Design review of a minibinder against the Bosea nucleoside diphosphate kinase regulator

The starting design was a 66-residue helical minibinder that set its second and third helices against a largely helical face of the nucleoside diphosphate kinase regulator from Bosea.

Target sequence: MTPLPQIIITHEDLAILSGLIEKAMASGRYTAATRLADELHRAQVVEAARAPRDCLRLNIGGQYLEERSGAVRDIVLVAGRSSAAVGLVSVLSQVGTALLGLSAGQRIGWLDPRGKPRWLRLLRVDGGISGTVPLA

Starting binder: SDMVRALRARLEYLIPNDPAGAQAILREMAAYLEARQGRTEGKAEREALAALFVESMRAPNRRVMQ

Structure prediction before any mutation:
Amino acid sequence: MTPLPQIIITHEDLAILSGLIEKAMASGRYTAATRLADELHRAQVVEAARAPRDCLRLNIGGQYLEERSGAVRDIVLVAGRSSAAVGLVSVLSQVGTALLGLSAGQRIGWLDPRGKPRWLRLLRVDGGISGTVPLA
Amino acid sequence: SDMVRALRARLEYLIPNDPAGAQAILREMAAYLEARQGRTEGKAEREALAALFVESMRAPNRRVMQ
């Protein structure tokens, strides 16, 4: 495996995510809990005011590329259940866990059950444009 | 059981000294527990293993629970 990118998590999101891991363990979703916990273990934790605007966080929308298929998806990262119909991606899902805390332009990969690499690239984060981008 | 006791000892050592190794064991424990959910056979050992898993996920060096 290539080295995993550094991710950035706010203190506020860390608190929510820790509670979500507890709930997942209580409901027997041990693999999802471990996957999310592993990501948080390597995270840099920052104050919300210091989080980059292009860093994907809970309840923030973004766009990612699934590199092998070329699919581009608009999503909102959420603590609740995923819903493909409205573009909600649970942070407990494999995709949601992988995208959490990435900054725009970063990519992350993992091995699927067959040992083949899967790569996602975060293309943009909503809200990173609203305070800093000139009219275009 | 002897398996749970051995895993506890390993995790107590690995969590502060080799967190990546601890993570690997916890991932395997998670997979094992999920594969056996709902079975009546081995329930007591599985419950003890699940308790160890939860305790290990909460350990101070795992900070994700704080």

On binder helix 2, Q23 lay against target D38 and H41, while R27 touched target T34 and formed a salt bridge with D38. Binder A30, L33, E34 and Q37 gathered around the target loop from G28 to Y30 and the adjoining T31. On helix 3, binder F53, V54 and M57 surrounded target M25, and binder V64 met target I21, A37 and L40. Binder R58 and R62 made salt bridges with target E22 and D38, respectively.

All structures and binding effects here came from computation, not experiment. Each candidate was built on the best design so far, the incumbent, and compared with it. Substitutions always refer to the binder.

The first candidate was A30L/R62M. Binder A30 had rested on target Y30, and R62 had paired with target D38. Predicted affinity fell far below the incumbent's, and the binder could not be placed reliably. Crowding by leucine and loss of the salt bridge were both plausible causes, but the pair did not separate them.

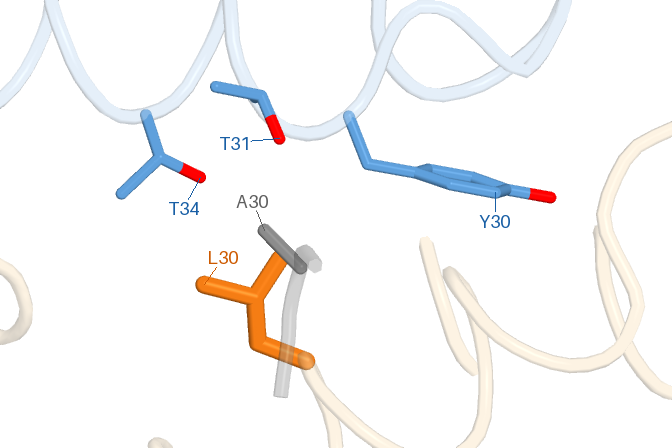
A30L beside target Y30, T31 and T34, with the old side chain in gray, the new one in orange and target residues in blue. The close-ups each come from a single predicted structure, whose polar contacts are dashed; the text goes by what most predictions agree on, which may be fewer bonds.

Q23K/L33Y changed a glutamine that lay against target D38 and H41 and a leucine that touched target Y30. Following these substitutions, the modelled complex showed severely impaired binding. No dependable pose emerged, so there were no contacts to show whether the lysine or the bulkier tyrosine was responsible.

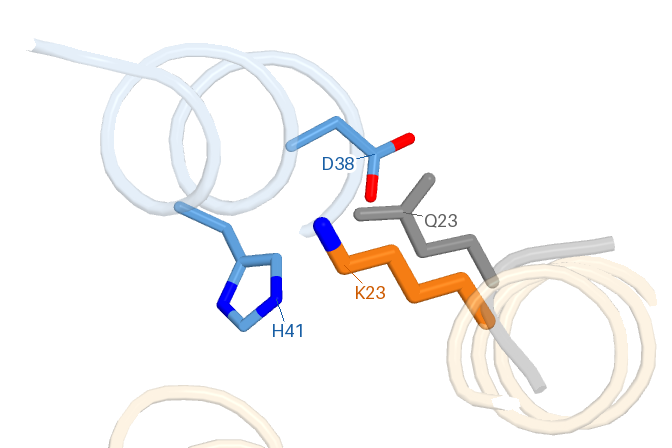
Q23K with target D38 and H41.

A31L/N61E altered two peripheral residues, which had only grazed target T31 and H41, respectively. Checked in silico, it looked like a major downgrade, with no trustworthy placement. Such faint original contacts did not explain the loss, which suggested that at least one incoming side chain was unwelcome.

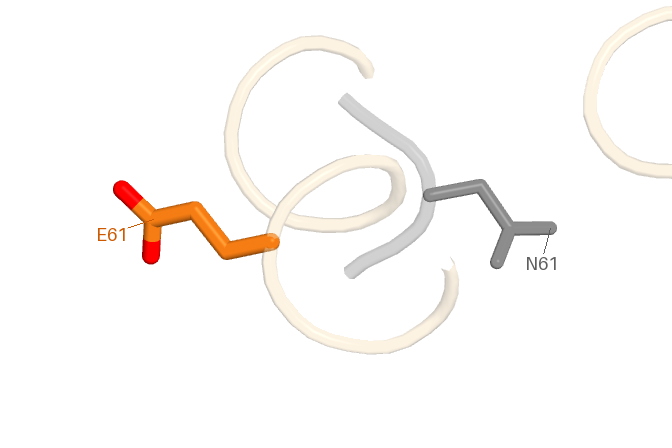
N61E, with the variant laid onto the earlier design's pose and no target residue near enough to draw.

N61L changed only the asparagine at the fringe of target H41. Predicted binding surpassed that of the incumbent, and the substitution was carried forward. Binder L61 settled against target I21 and binder M65 gained contact with target L14, although binder E34 lost its packing and hydrogen bond with target Y30. Leucine probably helped by covering a nonpolar patch that suited asparagine poorly.

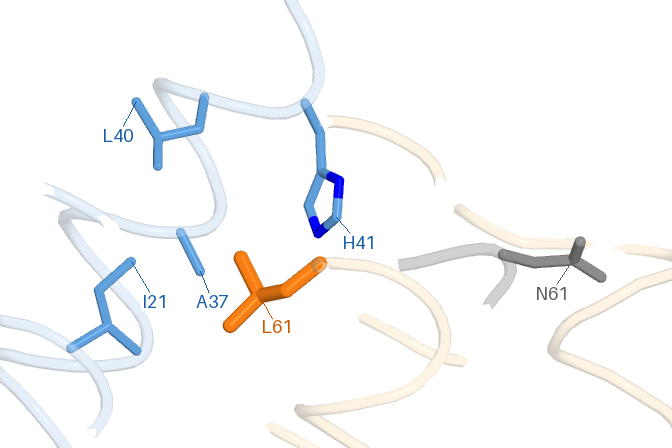
N61L among target I21, A37, L40 and H41, with the old binder laid onto the new pose.

L33I replaced the leucine against target Y30 with its isomer. Computed affinity fell relative to the incumbent. Isoleucine still reached that tyrosine, but binder Q23 lost contact with target H41. Because the two side chains are alike in size and polarity, shape was the likely issue: isoleucine branches closer to the backbone and is more constrained in a helix.

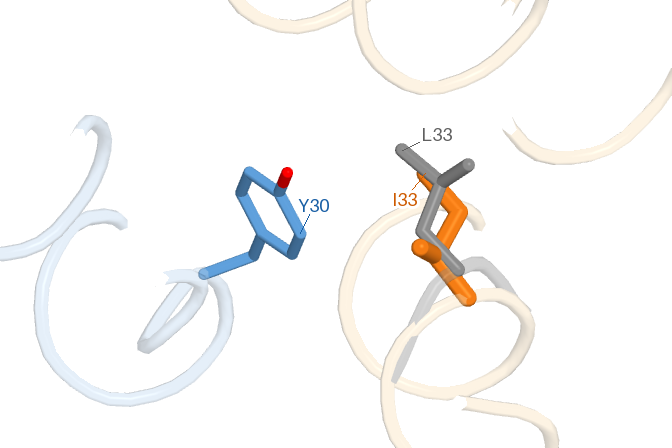
L33I next to target Y30.

L33A/Q37L shortened the same leucine and replaced a glutamine that touched target G28 and hydrogen-bonded to its backbone. Afterward, the complex showed greatly impaired binding in the prediction and had no well-defined arrangement. Alanine offers a ring little cover, and a leucine side chain cannot form hydrogen bonds, so either could have loosened the hold on the target loop.

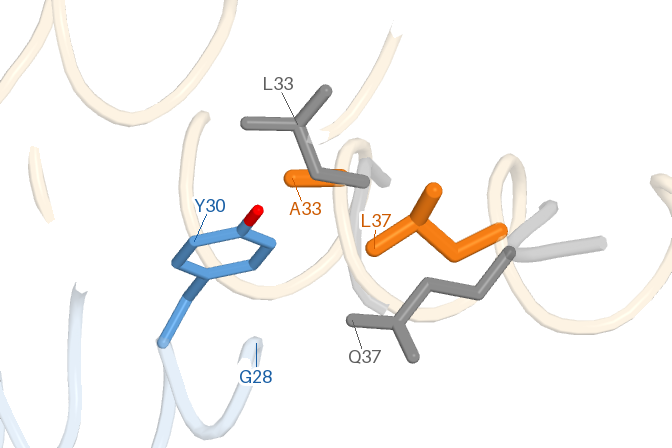
Q37L and L33A with target G28 and Y30.

In F53V/M65Q, the original phenylalanine had contacted target M25 and Y30, and the methionine target L14 and S18. By computation, the candidate looked like a steep downgrade, and its pose was uncertain. Both substitutions reduced the nonpolar surface of helix 3, a reasonable explanation that could not be divided between them.

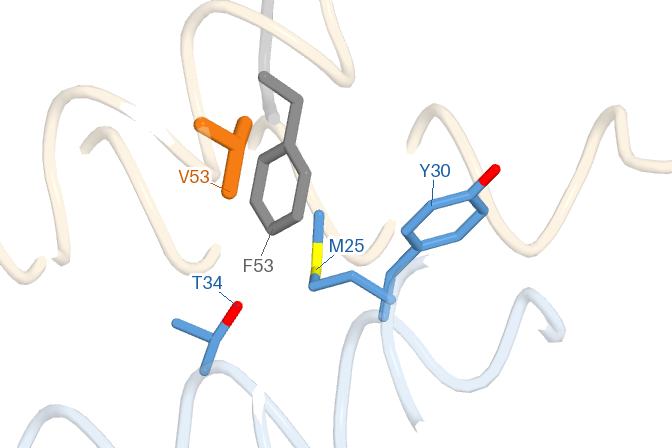
F53V near target M25, Y30 and T34.

E34D/L61V shortened two side chains. Binder E34 had touched target R29 and hydrogen-bonded to the backbone and side chain of target T31, while L61 had met target I21. Predicted binding trailed the incumbent's by a wide margin. Aspartate still bonded to target T31 and added the Y30 backbone, but left R29; valine touched target S18 instead of I21. With the hydrogen bonds surviving, lost reach and packing seemed the likelier cause.

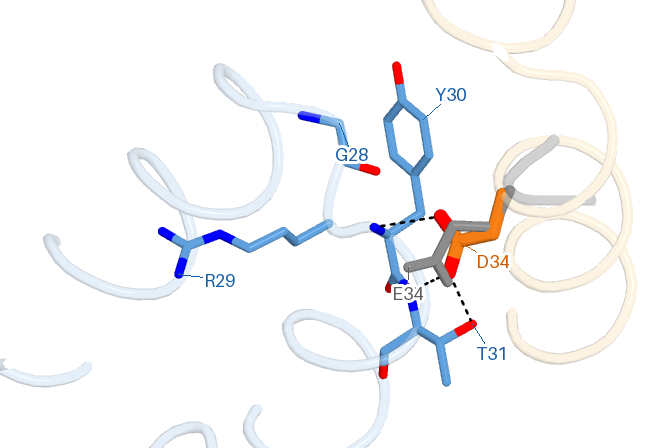
E34D alongside target G28, R29, Y30 and T31.

M3R/A31E placed charges at a helix 1 position with no persistent target contact and at one that brushed target T31. Predicted affinity rose, and this candidate became the incumbent. Neither new residue engaged the target more than before, but binder A30 now touched target T31, and binder E34 regained its bond to the target Y30 backbone. The benefit may have been indirect, through the seating of helix 2, and could not be assigned to either substitution.

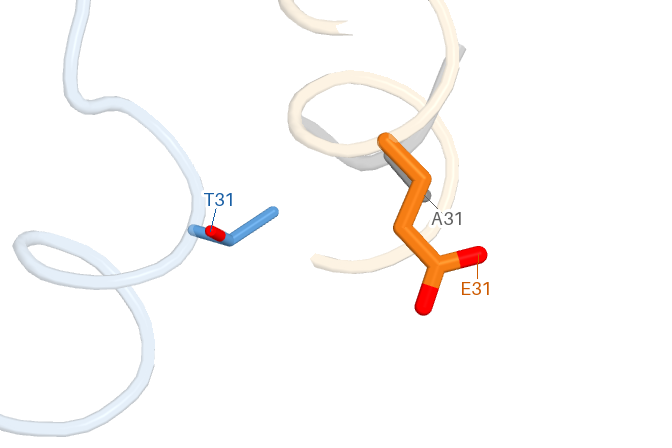
A31E beside target T31.

R27K/E34K put lysine in place of the arginine that met target T34 and D38 and of the glutamate bonded to target Y30 and T31. The modelled complex showed sharply impaired binding, with no reliable geometry. Backbone NH groups near the start of a target helix suit a carboxylate, and lysine cannot accept their hydrogen bonds. That probably mattered, though losing the arginine may also have contributed.

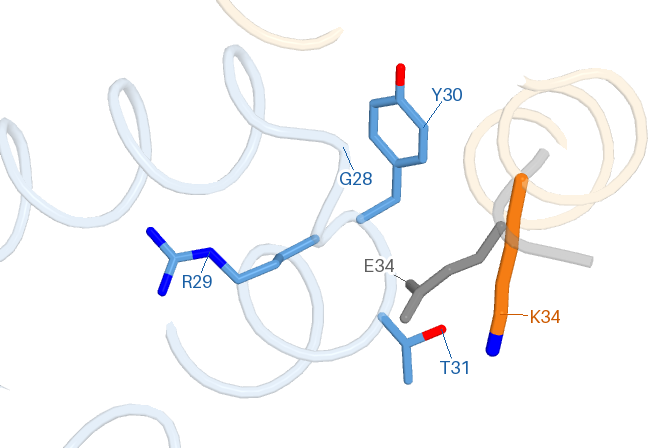
E34K with target G28, R29, Y30 and T31.

L33E/E34H changed that glutamate again, along with the leucine resting on target Y30. In silico, this looked like a severe downgrade, and the binder found no convincing position. A charge beside the aromatic ring and a histidine with different reach and bonding geometry could each have disrupted recognition of the loop.

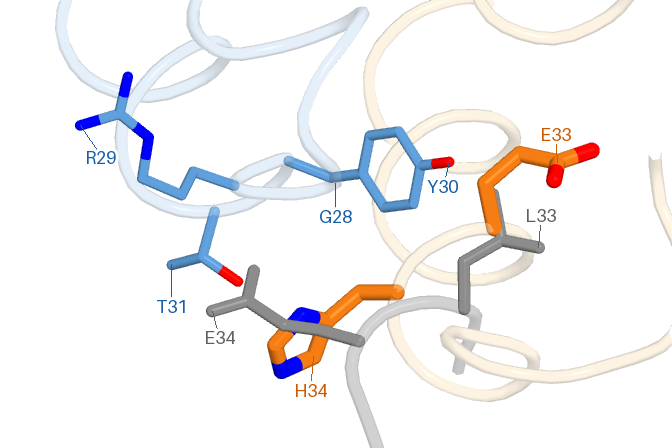
E34H and L33E near target G28, R29, Y30 and T31.

A50L/M57R replaced an alanine that skimmed target Y30 and a methionine lying against target M25 and A33. Computed binding lagged far behind the incumbent's. Leucine reached target Y30, but arginine contacted target A37 in place of the methionine's partners. Despite some new contacts elsewhere, binder R27 lost target T34, and V64 lost target L40 and H41. A charge in this largely nonpolar region, or the added bulk of leucine, may have shifted the binder.

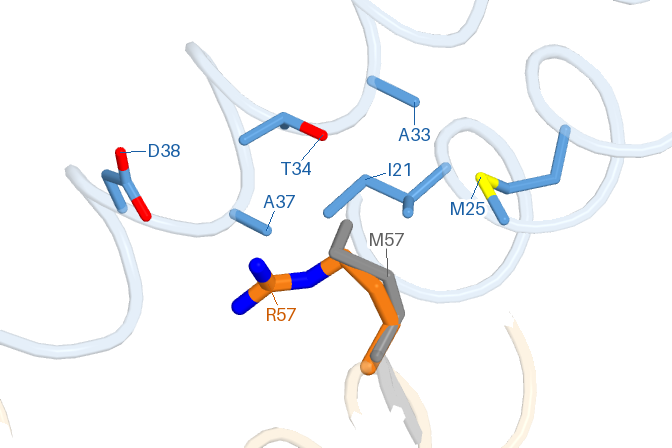
M57R among target I21, M25, A33, T34, A37 and D38.

Q23R/P60L changed a glutamine then hydrogen-bonded to target D38 and a helix 3 proline in marginal contact with target H41. Affinity was predicted to rise, and both substitutions entered the incumbent. Binder R23 formed a salt bridge with target D38 and leaned on H41, while the backbone of binder L60 hydrogen-bonded to that histidine. Binder M57 traded target A33 for A37. Charge pairing and a more regular helix without proline were both credible contributors.

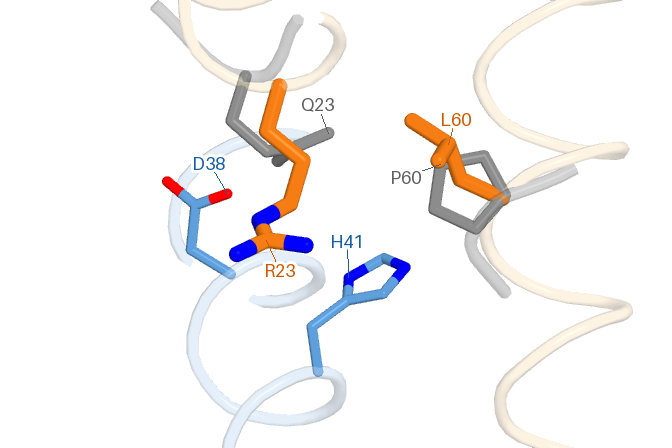
Q23R and P60L with target D38 and H41.

A30V/E31N altered the alanine against target Y30 and T31 and the glutamate at the edge of target T31. Following the change, the complex showed heavily impaired binding in the model. Valine kept the alanine's partners, and asparagine made no lasting contact. However, binder E34 and Q37 lost their bonds to the backbone of target Y30 and G28, and binder R27 lost target T34. Valine may have wedged the surfaces apart, while asparagine may have destabilized the helix.

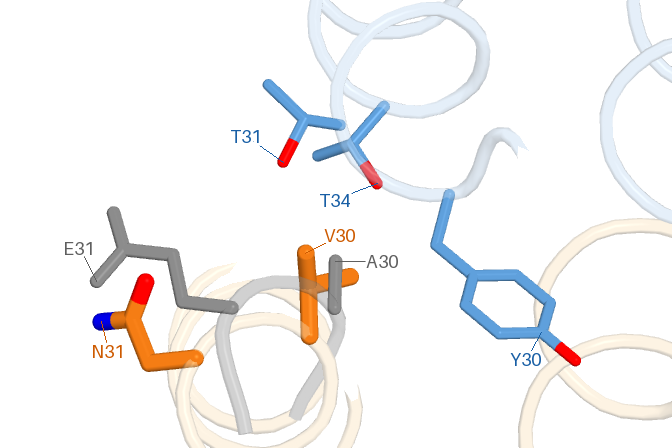
A30V and E31N beside target Y30, T31 and T34.

R23K/Q37F replaced the arginine paired with target D38 and the glutamine bonded to the target G28 backbone. Checked computationally, it looked like a downgrade. Lysine touched target D38 without a salt bridge, and phenylalanine lay against target S27 and G28 without a hydrogen bond. At both sites, simple contact appeared to be a poor exchange for a specific polar interaction.

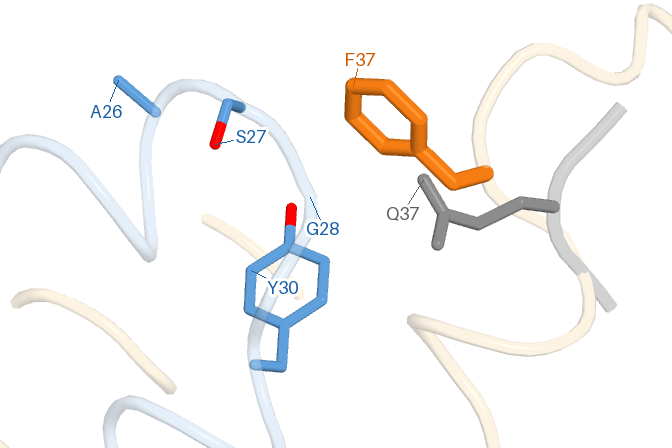
Q37F near target A26, S27, G28 and Y30.

L33F/M57I exchanged the leucine on target Y30 and the methionine spanning target M25, T34 and A37 for other nonpolar residues. Predicted binding trailed that of the incumbent. Phenylalanine retained target Y30, but isoleucine reached only target M25, and binder Q37 lost its packing against target G28. Methionine's length was probably missed, although the larger ring could have shared the blame.

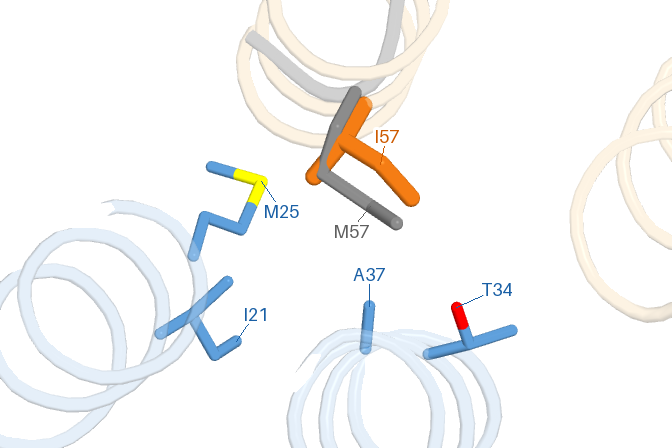
M57I with target I21, M25, T34 and A37.

E31R reversed the charge of the residue that lightly touched target T31. Computed affinity stayed about level, and the incumbent was retained. Arginine remained just as peripheral, while binder M57 lost contact with target T34. The position evidently did not require a negative charge, which argued against attributing the M3R/A31E gain to one.

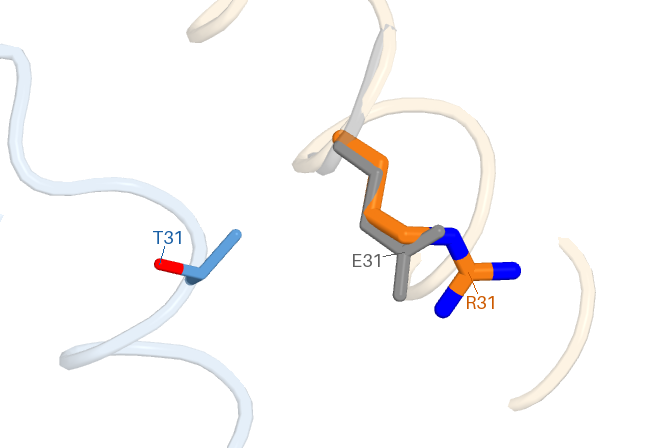
E31R next to target T31.

R23Y/L33M changed the arginine engaging target D38 and H41 and the leucine against target Y30. The modelled complex showed essentially unchanged binding, so neither substitution was kept. Tyrosine lay across target A37, D38 and H41, hydrogen-bonding to the A37 backbone and to H41, and methionine preserved the contact with target Y30. Binder P19 and E34 gained packing against target H41 and Y30, respectively, while binder R27 lost target T34. The new interactions may have offset the missing salt bridge.

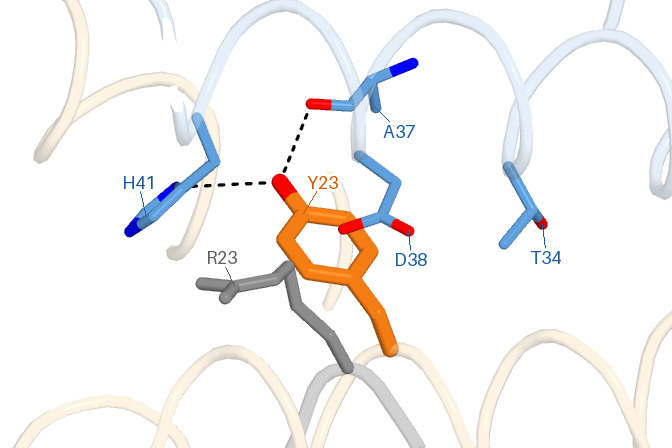
R23Y among target T34, A37, D38 and H41.

L60Y replaced the leucine whose backbone bonded to target H41. In silico, it looked like a downgrade. Tyrosine made only glancing contact with that histidine, the hydrogen bond disappeared, and binder V64 lost target L14. Since the bond came from the backbone, the larger side chain probably acted by nudging helix 3 out of position.

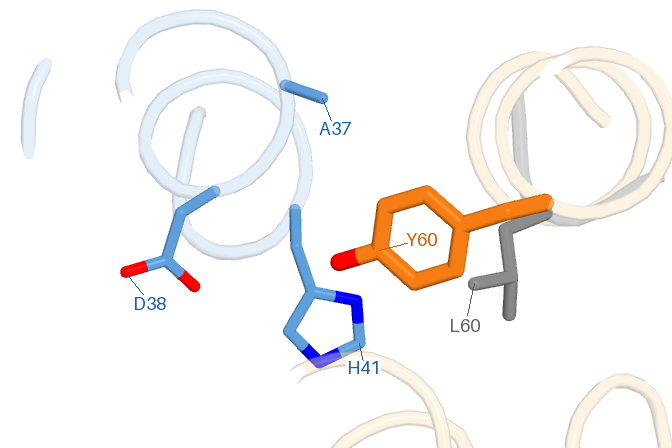
L60Y near target A37, D38 and H41.

The best design overall carried M3R/Q23R/A31E/P60L/N61L. It was predicted to bind far better than the start, and its interface was modelled with confidence.

Final binder: SDRVRALRARLEYLIPNDPAGARAILREMAEYLEARQGRTEGKAEREALAALFVESMRALLRRVMQ

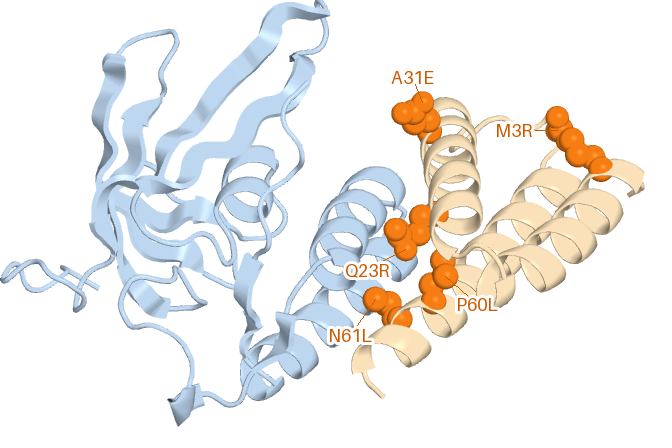
The whole final complex, with the target in pale blue, the binder in pale orange and side chains that differ from the start as orange spheres.

Taken together, the predictions favored a close fit around the target loop from G28 to Y30 and the neighboring T31. On the binder, that meant a small A30, leucine at position 33, and E34 and Q37 hydrogen-bonding to the target backbone. Isoleucine at binder position 33 was unfavorable on its own, whereas methionine was tolerated in a pair. The other preferences around this loop rested on paired substitutions and were less certain.

Along the target's nonpolar surface, including L14, I21, M25 and L40, the predictions favored hydrophobic side chains with enough reach, supplied by binder F53, V54, M57, L61, V64 and M65. Leucine at position 61 had the clearest individual support. Binder R23 and R27 paired with target D38, and binder R58 with target E22, though tyrosine appeared to be a workable alternative at position 23. At binder position 60, leucine was preferred to tyrosine and left the backbone able to bond to target H41, while binder position 31 accepted either charge.

The changes to avoid, judging mostly from pairs, were added bulk at binder position 30, charge at 33 or 57, shorter side chains at 53, 57 or 61, lysine at 23, and replacement of E34 or Q37.